Engineer: The target is a DUF3194 domain-containing protein from Thermoprotei: MDKRVREIGIKLEELDLDKLSAILEKVEREISNYLKEKIPRKAEYDLVLCIDRNDKITLYIDLRIIGIYDDIINYDRIVGDAINVARKAFEREIRKYRKDKGFPIRS

The starting nanobody, numbered sequentially along its chain, is: QVQLVESGGGLVRTGGSLRLSCAASGSTYRIYLFKWYRQAPGLQREWIATINYDGETYYASSVEGRFTGSRENEETVYLYLNNLEPEDTAVYYCEVLLPFSVASYWGQGTQVTVSS

Predicted structure:
């Protein structure tokens, strides 16, 4: 069992609270789906996602897996990979709002 | 709704000490972070301390070694201000962050004035 806290800060023009809430829900869904696929069915996890909106938008990701077969399964790697899933989802969703503000995108 | 009350501010001489408190009420979740900020007149709000859910503390370099945060319980933290200088004069604010929420909660602040 391992616990990691990750801080991801993005400097952005104002983002609506409703849009941030939608982003948080998508991030939670993606990391939860990843964990369901990677850990034993009887394993449990504690996930905290927290947004800090001061001078930049920061996502805190706090994940702890409470699992069986600790001597066989490398939960440290799974936690790290799951946190990266959440980070990538967060960054992807944040970029959509740059597009919505008319920032050109080449396909 | 979470309500926050900062208290403990006042007028002290250079080299003096104060204990600030931040009391939160109305939360159904454990508060994930308590953060302390200060704002002097004409300046931007400055982060100075964080107390996390485990009670661990982090400080800005401007106050490290002089200020100490502690968690009294799930809803209350203190900030001990020691060796105060006139440059520490500011309104001190507490912010709380909750799990799975984009809303943050602030109090109205407590004034600290350090005279020479």
């Amino acid at each position: 069992m391992d616990k990691r806290v990750r801080e991801i800060g993005i400097k952005l023009e104002e983002l609506d609270l409703d849009k941030l809430s939608a982003i948080l829900e998508k991030v939670e869904r993606e990391i939860s789906n990843y964990l369901k696929e990677k850990i034993p069915r009887k394993a449990e996890y504690d996930l905290v996602l927290c947004i800090d909106r001061n001078d930049k938008i920061t996502l805190y990701i706090d994940l702890r897996i409470i699992g069986i077969y600790d001597d066989i399964i490398n939960y440290d790697r799974i936690v790290g990979d799951a946190i990266n899933v959440a980070r990538k989802a967060f960054e992807r969703e944040i970029r959509k709002y740059r597009k919505d503000k008319g920032f050109p995108i080449r396909s | 709704q979470v309500q926050l009350v900062e208290s403990g501010g006042g007028l002290v001489r250079t080299g003096g000490s104060l204990r600030l408190s931040c009391a939160a009420s109305g939360s159904t979740y454990r508060i994930y972070l308590f953060k302390w900020y200060r704002q002097a007149p004409g300046l931007q709000r400055e982060w100075i301390a964080t107390i996390n859910y485990d009670g661990e503390t982090y400080y800005a370099s401007s106050v490290e070694g002089r200020f100490t945060g502690s968690r009294e319980n799930e809803e209350t933290v203190y900030l001990y201000l020691n060796n105060l200088e006139p440059e520490d004069t500011a309104v001190y604010y507490c912010e709380v962050l909750l799990p799975f929420s984009v809303a943050s909660y602030w109090g109205q602040g407590t004034q600290v004035t350090v005279s020479s």

Analyst: Every structure and every shift in binding here is a computed prediction, with no measurement to confirm it.

Engineer: The first variant changes the binder's CDR3 loop: Leu97 to Asn, Leu98 to Phe and Val102 to Thr. Should I worry about binding?

Analyst: Yes, it is predicted to worsen, so the starting design stays. Neither version has a reliable placement on the target, so contacts cannot explain the difference.

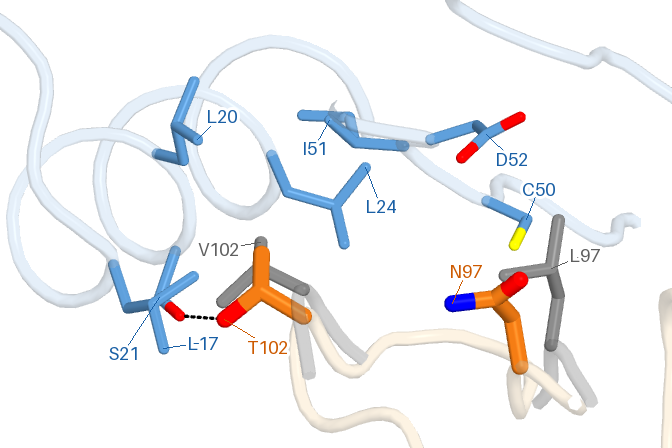
Binder swaps Val102 to Thr and Leu97 to Asn, old side chains gray and new ones orange, with target residues including Leu17, Leu20, Ile51 and Asp52 in blue. Here and below, any dashes link polar atoms that lie close in one sampled model; a bond that most other predictions lack is treated as absent in the text.

Engineer: Is binding better after Tyr53 to Leu and Asp54 to Tyr in CDR2, plus Phe100 to Tyr in CDR3?

Analyst: Better, the prediction says, and all three carry forward. A defined pose emerges. Binder Tyr100 lies against target Glu28 and Leu49, hydrogen-bonds to the backbone of Leu47, and pairs backbone to backbone with Leu49. Binder Tyr54 rests on target Arg64, a good partner for an aromatic ring, while binder Leu53 only grazes target Val48. No single swap can take the credit.

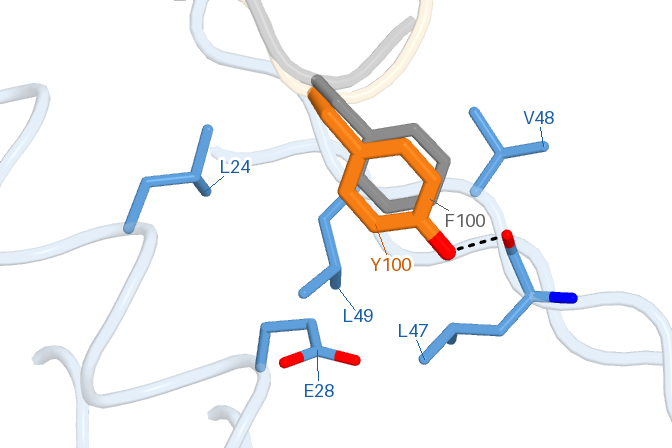
Binder Phe100 to Tyr, with target Leu24, Glu28, Leu47, Val48 and Leu49.

Engineer: Are Leu33 to Ile in CDR1 and Ser104 to Asp in CDR3 likely to reinforce the interaction?

Analyst: No, they are expected to undermine it, and neither is kept. Binder Leu33 sits against target Tyr60 and binder Ser104 brushes target Asp52, but the variant cannot be placed reliably. Repulsion between the aspartates or a poorer fit for isoleucine could be responsible.

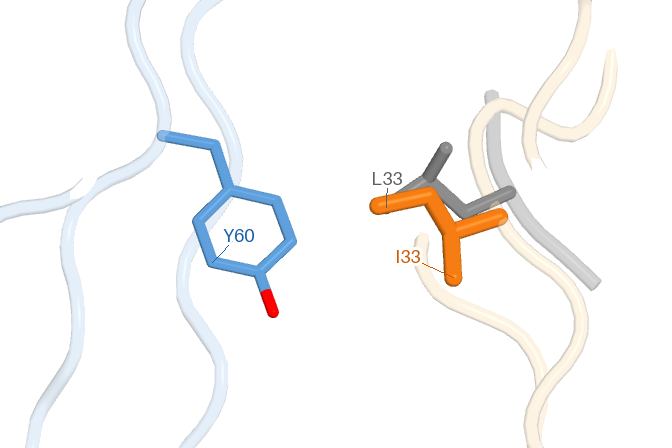
Binder Leu33 to Ile, with target Tyr60.

Engineer: What is the effect of Pro99 to Val and Ser101 to Gly in CDR3?

Analyst: Positive, by a large predicted margin, and both carry forward. Binder Val99 keeps proline's contact with target Val48 and adds a backbone hydrogen bond to target Leu49. Binder Gly101 keeps serine's backbone bond to target Ile51 and also bonds to Leu49. Binder Tyr100 now reaches target Leu24 too.

Unlike proline, valine has a backbone NH to donate, and glycine bends easily, so together they may help the loop pair with the target's strand. The gain comes although binder Leu97 leaves target Cys50. Binder Glu56 also loses its salt bridge to target Arg4, while escaping the like charge of target Asp2.

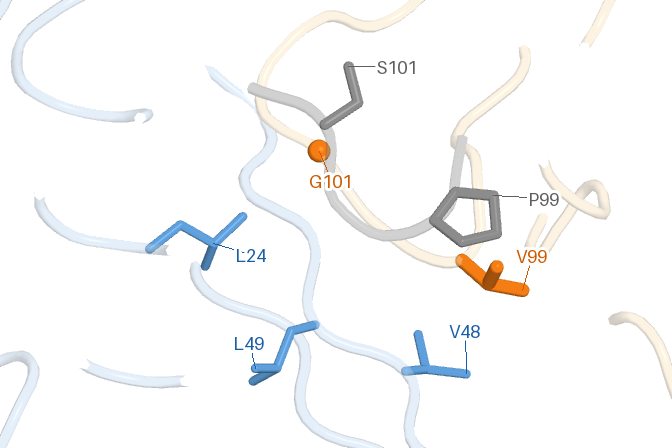
Binder Ser101 to Gly and Pro99 to Val, with target Leu24, Val48 and Leu49.

Engineer: How does a variant with Asn52 to Leu in CDR2, and Glu95 to Ile and Val99 to Trp in CDR3, fare against the best design so far?

Analyst: It fares far worse in the prediction and is dropped, with no dependable pose. Binder Asn52 has no lasting target contact to lose, and replacing binder Glu95 removes a like charge near target Asp52. Tryptophan may be too bulky where valine meets target Val48, though that swap is not isolated.

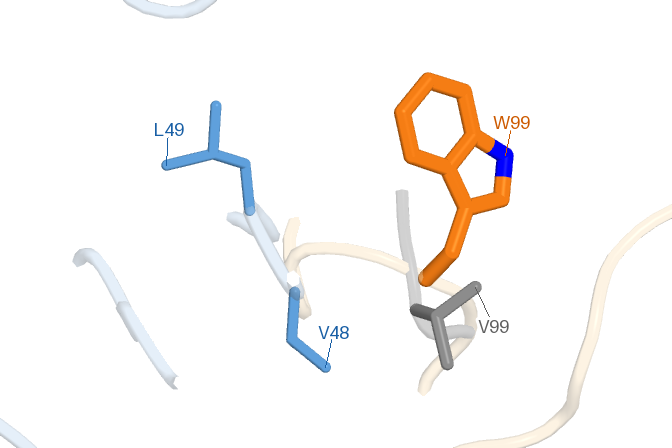
Binder Val99 to Trp, laid onto the earlier design's pose, with target Val48 and Leu49.

Engineer: I'm worried that Thr28 to Ser and Leu33 to Trp in CDR1, with Ala103 to Gln in CDR3, might hurt binding. Should I be?

Analyst: Yes, binding is predicted to weaken, so none stays. Binder position 28 makes no steady contact either way. Binder Gln103 packs against target Leu17, which alanine only skims, and bonds to the backbone of target Ile51. But binder position 33 trades target Tyr60 for Asp52, binder Lys35 loses its salt bridge to that aspartate, and binder Val102 comes off target Ile51. Those losses may outweigh the gains.

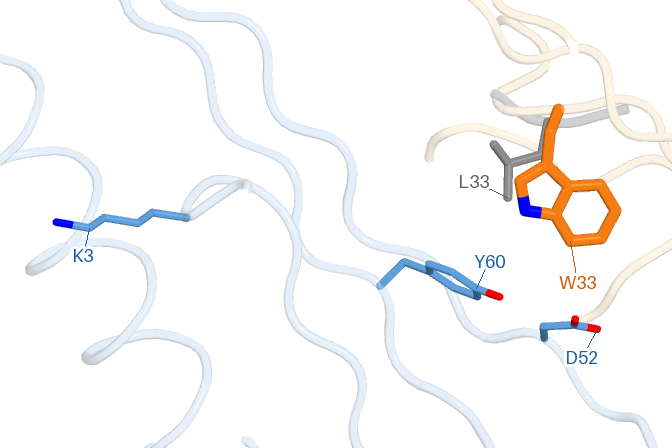
Binder Leu33 to Trp, with target Lys3, Asp52 and Tyr60.

Engineer: Is binding better after Val99 to Tyr and Gly101 to Phe, or not?

Analyst: It is computed to be far worse, and both are discarded. The old residues pair with the target backbone at Leu49 and Ile51, whereas the variant has no convincing placement. Large rings may prevent that close approach.

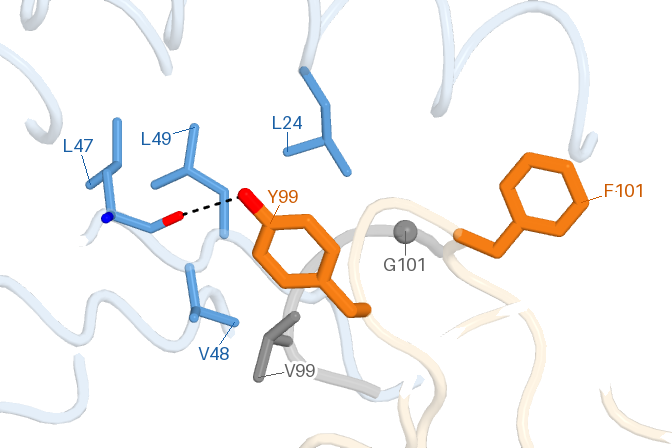
Binder Val99 to Tyr and Gly101 to Phe, with target Leu24, Leu47, Val48 and Leu49.

Engineer: Is Tyr100 to Leu alone likely to reinforce the interaction?

Analyst: No, it is predicted to undermine it severely, so tyrosine stays. Binder Tyr100 spans Leu24 and Glu28 on the target's helix and Leu49 on its strand. With leucine, no clear pose remains. A shorter side chain lacking both ring and hydroxyl probably cannot bridge that partly greasy, partly polar surface.

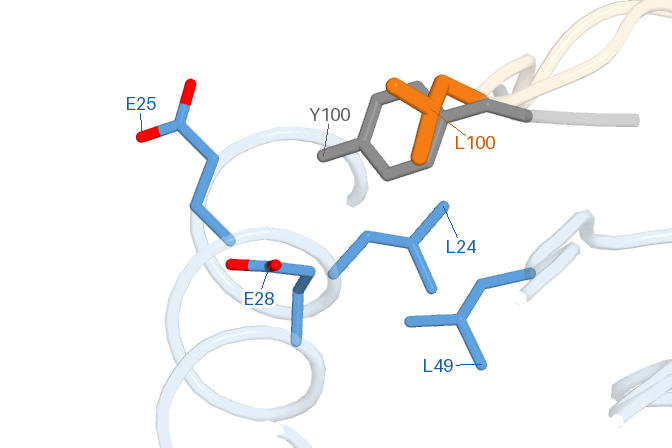
Binder Tyr100 to Leu, with target Leu24, Glu25, Glu28 and Leu49.

Engineer: What is the effect of Tyr29 to Arg in CDR1?

Analyst: Positive, as modelled, making this the best design so far. Neither residue touches the target consistently. Elsewhere, binder Tyr54 gains a hydrogen bond to target Arg64. The benefit may be indirect, and the contacts do not show how it arises.

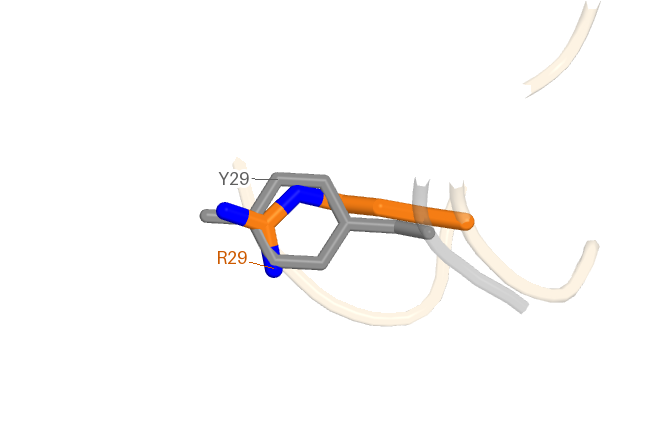
Binder Tyr29 to Arg, with no target residue close enough to be drawn.

Engineer: How does the design fare with Leu33 to Val, Tyr54 to His and Val99 to Ile?

Analyst: Far worse, by prediction, so all are rejected. The old residues meet target Tyr60, Arg64 and Val48, respectively, and the variant's position is uncertain. Each swap looks mild, but together they alter contact points in every CDR, and the blame cannot be divided.

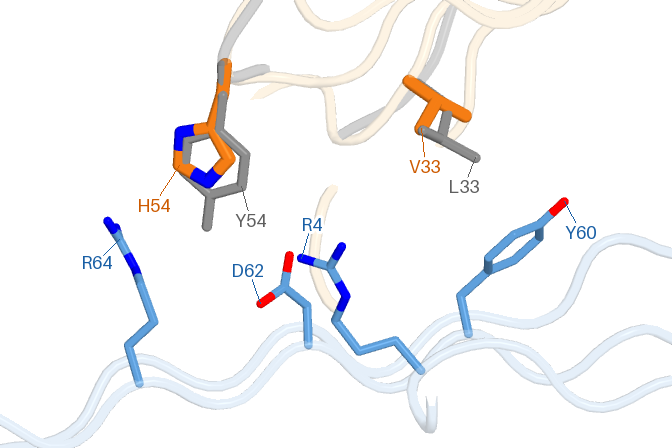
Binder Tyr54 to His and Leu33 to Val, laid onto the earlier design's pose, with target Arg4, Tyr60, Asp62 and Arg64.

Engineer: Should I worry about Gly101 to Leu on its own?

Analyst: Yes, predicted binding drops sharply, and glycine stays. Its backbone bonds to target Leu49 and Ile51 give way to an unresolved pose. This suggests the pairing depends on glycine's flexibility or its lack of a side chain.

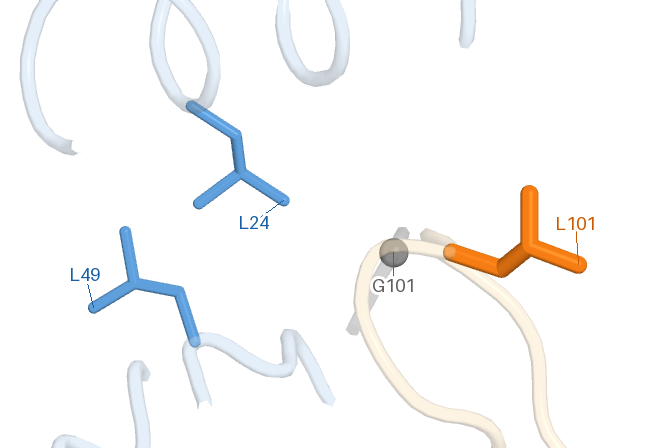
Binder Gly101 to Leu, with target Leu24 and Leu49.

Engineer: Does Tyr32 to Asp in CDR1 make binding better, or not?

Analyst: No, it is expected to be much worse and is not kept. Binder Tyr32 covers target Val48, Cys50, Tyr60 and Asp62, and hydrogen-bonds to Asp62. Aspartate retains only Val48 and Cys50, and may be repelled by Asp62. Binder Val99 and Gly101 also lose their backbone bonds to target Leu49, and binder Tyr54 its bond to target Arg64.

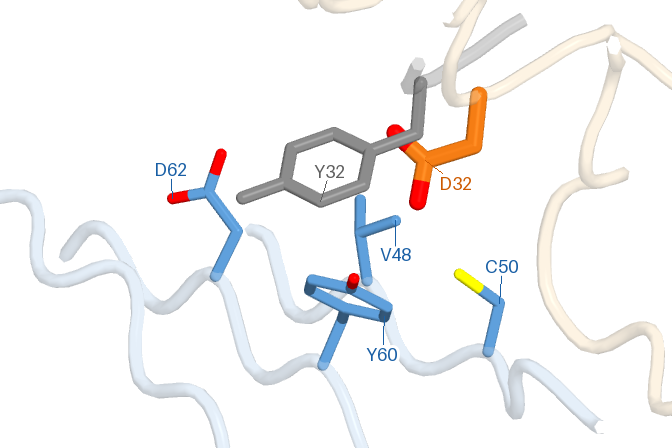
Binder Tyr32 to Asp, with target Val48, Cys50, Tyr60 and Asp62.

Engineer: Is the interaction likely to be reinforced by Lys35 to Arg in CDR1?

Analyst: No, it is heavily undermined in the model, so lysine remains. Arginine preserves the salt bridge to target Asp52 but loses the hydrogen bond to target Tyr60. Despite new contacts elsewhere, binder Leu33 leaves target Tyr60, and binder Tyr32 and Tyr37 lose hydrogen bonds to target Asp62 and Asn54, respectively. Arginine's broader tip may unsettle its neighbours even though the charge matches.

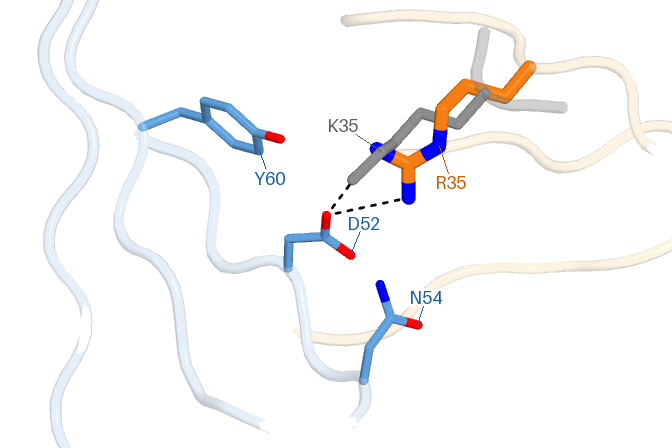
Binder Lys35 to Arg, with target Asp52, Asn54 and Tyr60.

Engineer: What is the effect of Leu33 to Phe with Gly101 to Gln?

Analyst: Negative, according to the prediction, and neither is retained. Binder Phe33 keeps target Tyr60 and adds Cys50, but binder Lys35 loses its bond to Tyr60. Binder Gln101 merely brushes target Leu24, giving up the backbone bonds to Leu49 and Ile51. Extra packing apparently fails to repay the lost hydrogen bonds.

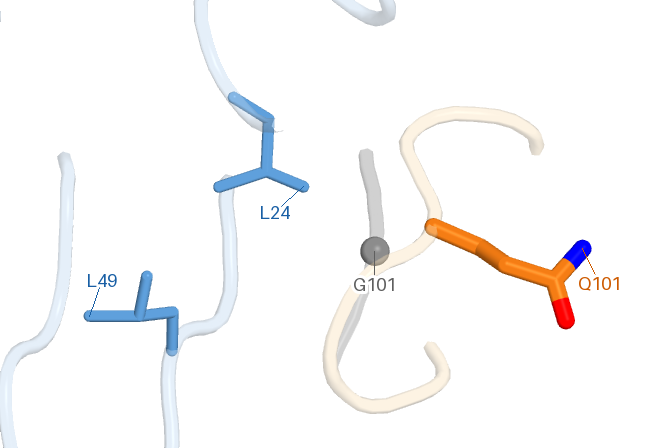
Binder Gly101 to Gln, with target Leu24 and Leu49.

Engineer: How does Gly101 to Ala fare against the best design so far?

Analyst: It is predicted to fare far worse, so glycine stays. Alanine holds the backbone bond to target Ile51, but pairing with target Leu49 shifts from binder positions 99 and 101 to Tyr100, which comes off target Leu24. Even a methyl group seems enough to reseat the loop.

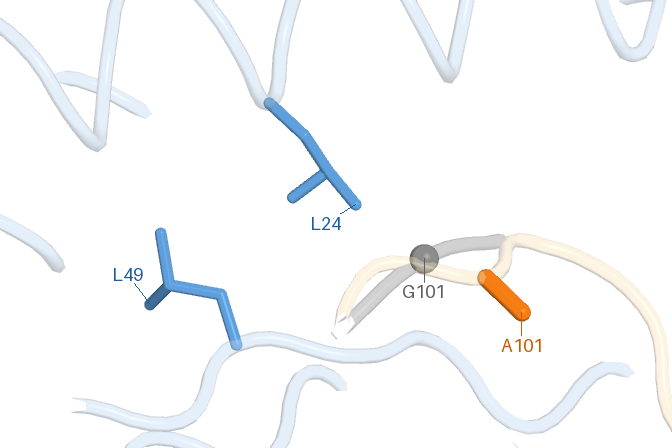
Binder Gly101 to Ala, with target Leu24 and Leu49.

Engineer: Should I be concerned about Leu33 to Thr, Leu98 to Tyr and Tyr100 to His?

Analyst: Yes, computed binding falls steeply, and none carries forward. Binder Thr33 loses target Tyr60, while position 98 still only grazes target Cys50. Binder His100 lies on target Val48 and Leu49 but misses Leu24 and Glu28 in the helix. It also takes over the backbone pairing with Leu49 from binder Val99 and Gly101. Any of these losses could contribute.

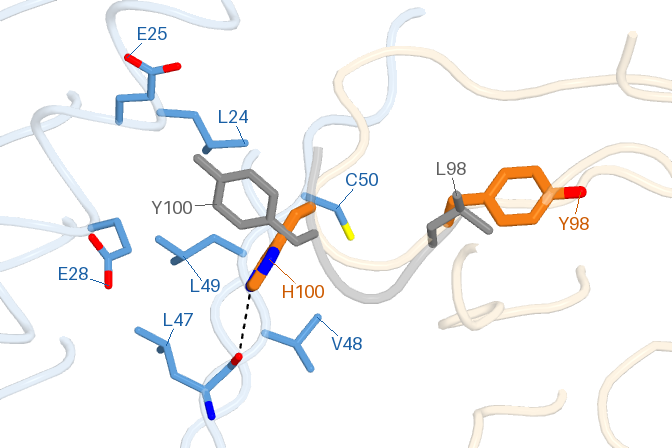
Binder Tyr100 to His and Leu98 to Tyr, with target residues including Leu24, Glu28, Val48, Leu49 and Cys50.

Engineer: Is binding better after Gly101 to Tyr and Ser104 to Ala?

Analyst: No, it is modelled as far worse, and both are dropped. Binder position 104 stays in light contact with target Asp52. Binder Tyr101 keeps the bond to target Ile51, but pairing with target Leu49 again moves to binder Tyr100. The resemblance to Gly101 to Ala points to the loss of glycine.

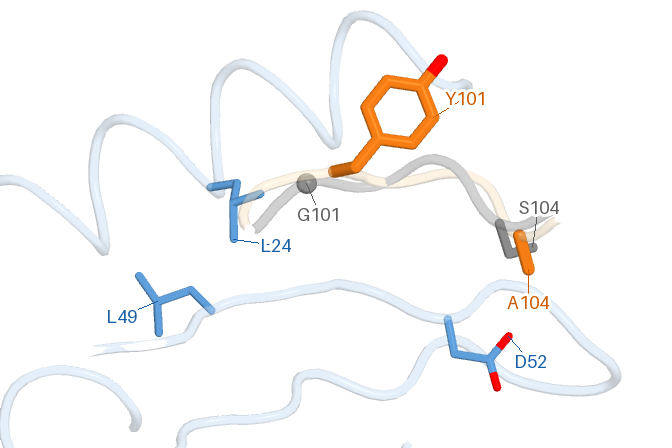
Binder Gly101 to Tyr and Ser104 to Ala, with target Leu24, Leu49 and Asp52.

Engineer: Which design is best overall?

Analyst: The one combining Tyr29 to Arg, Tyr53 to Leu, Asp54 to Tyr, Pro99 to Val, Phe100 to Tyr and Ser101 to Gly. It is predicted to bind far better than the start, with moderate confidence in its interface.

Its sequence is: QVQLVESGGGLVRTGGSLRLSCAASGSTRRIYLFKWYRQAPGLQREWIATINLYGETYYASSVEGRFTGSRENEETVYLYLNNLEPEDTAVYYCEVLLVYGVASYWGQGTQVTVSS

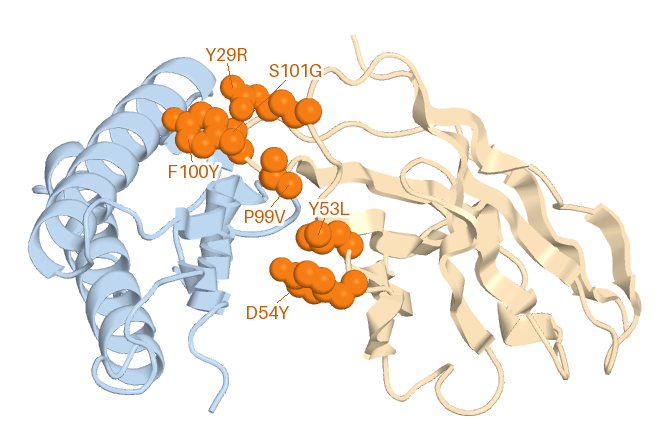
The whole final complex, target pale blue and binder pale orange, with side chains that differ from the start as orange spheres.

Engineer: What does this target want from a binder?

Analyst: The predictions favor a CDR3 that pairs with the target backbone at Leu49 and Ile51, using valine at binder position 99 and glycine at 101. Between them, a tyrosine reaches target Leu24 and hydrogen-bonds to Glu28, while binder Val102 sits against target Leu17, Leu20, Ser21 and Ile51.

Across the target's strands, they favor the ring and hydroxyl of binder Tyr32 by target Asp62, and lysine at binder position 35 linking target Asp52 and Tyr60. Binder Leu33 on target Tyr60 and binder Tyr54 on target Arg64 also appear useful, though neither is changed alone. The binder's framework residues Tyr37, Arg45 and Trp106 meet target Asn54.

The predictions argue against replacing binder Gly101, putting leucine at 100, aspartate at 32 or arginine at 35, and, less directly, large rings at 99. Here even a chemically modest swap can disturb the hydrogen bonds around it.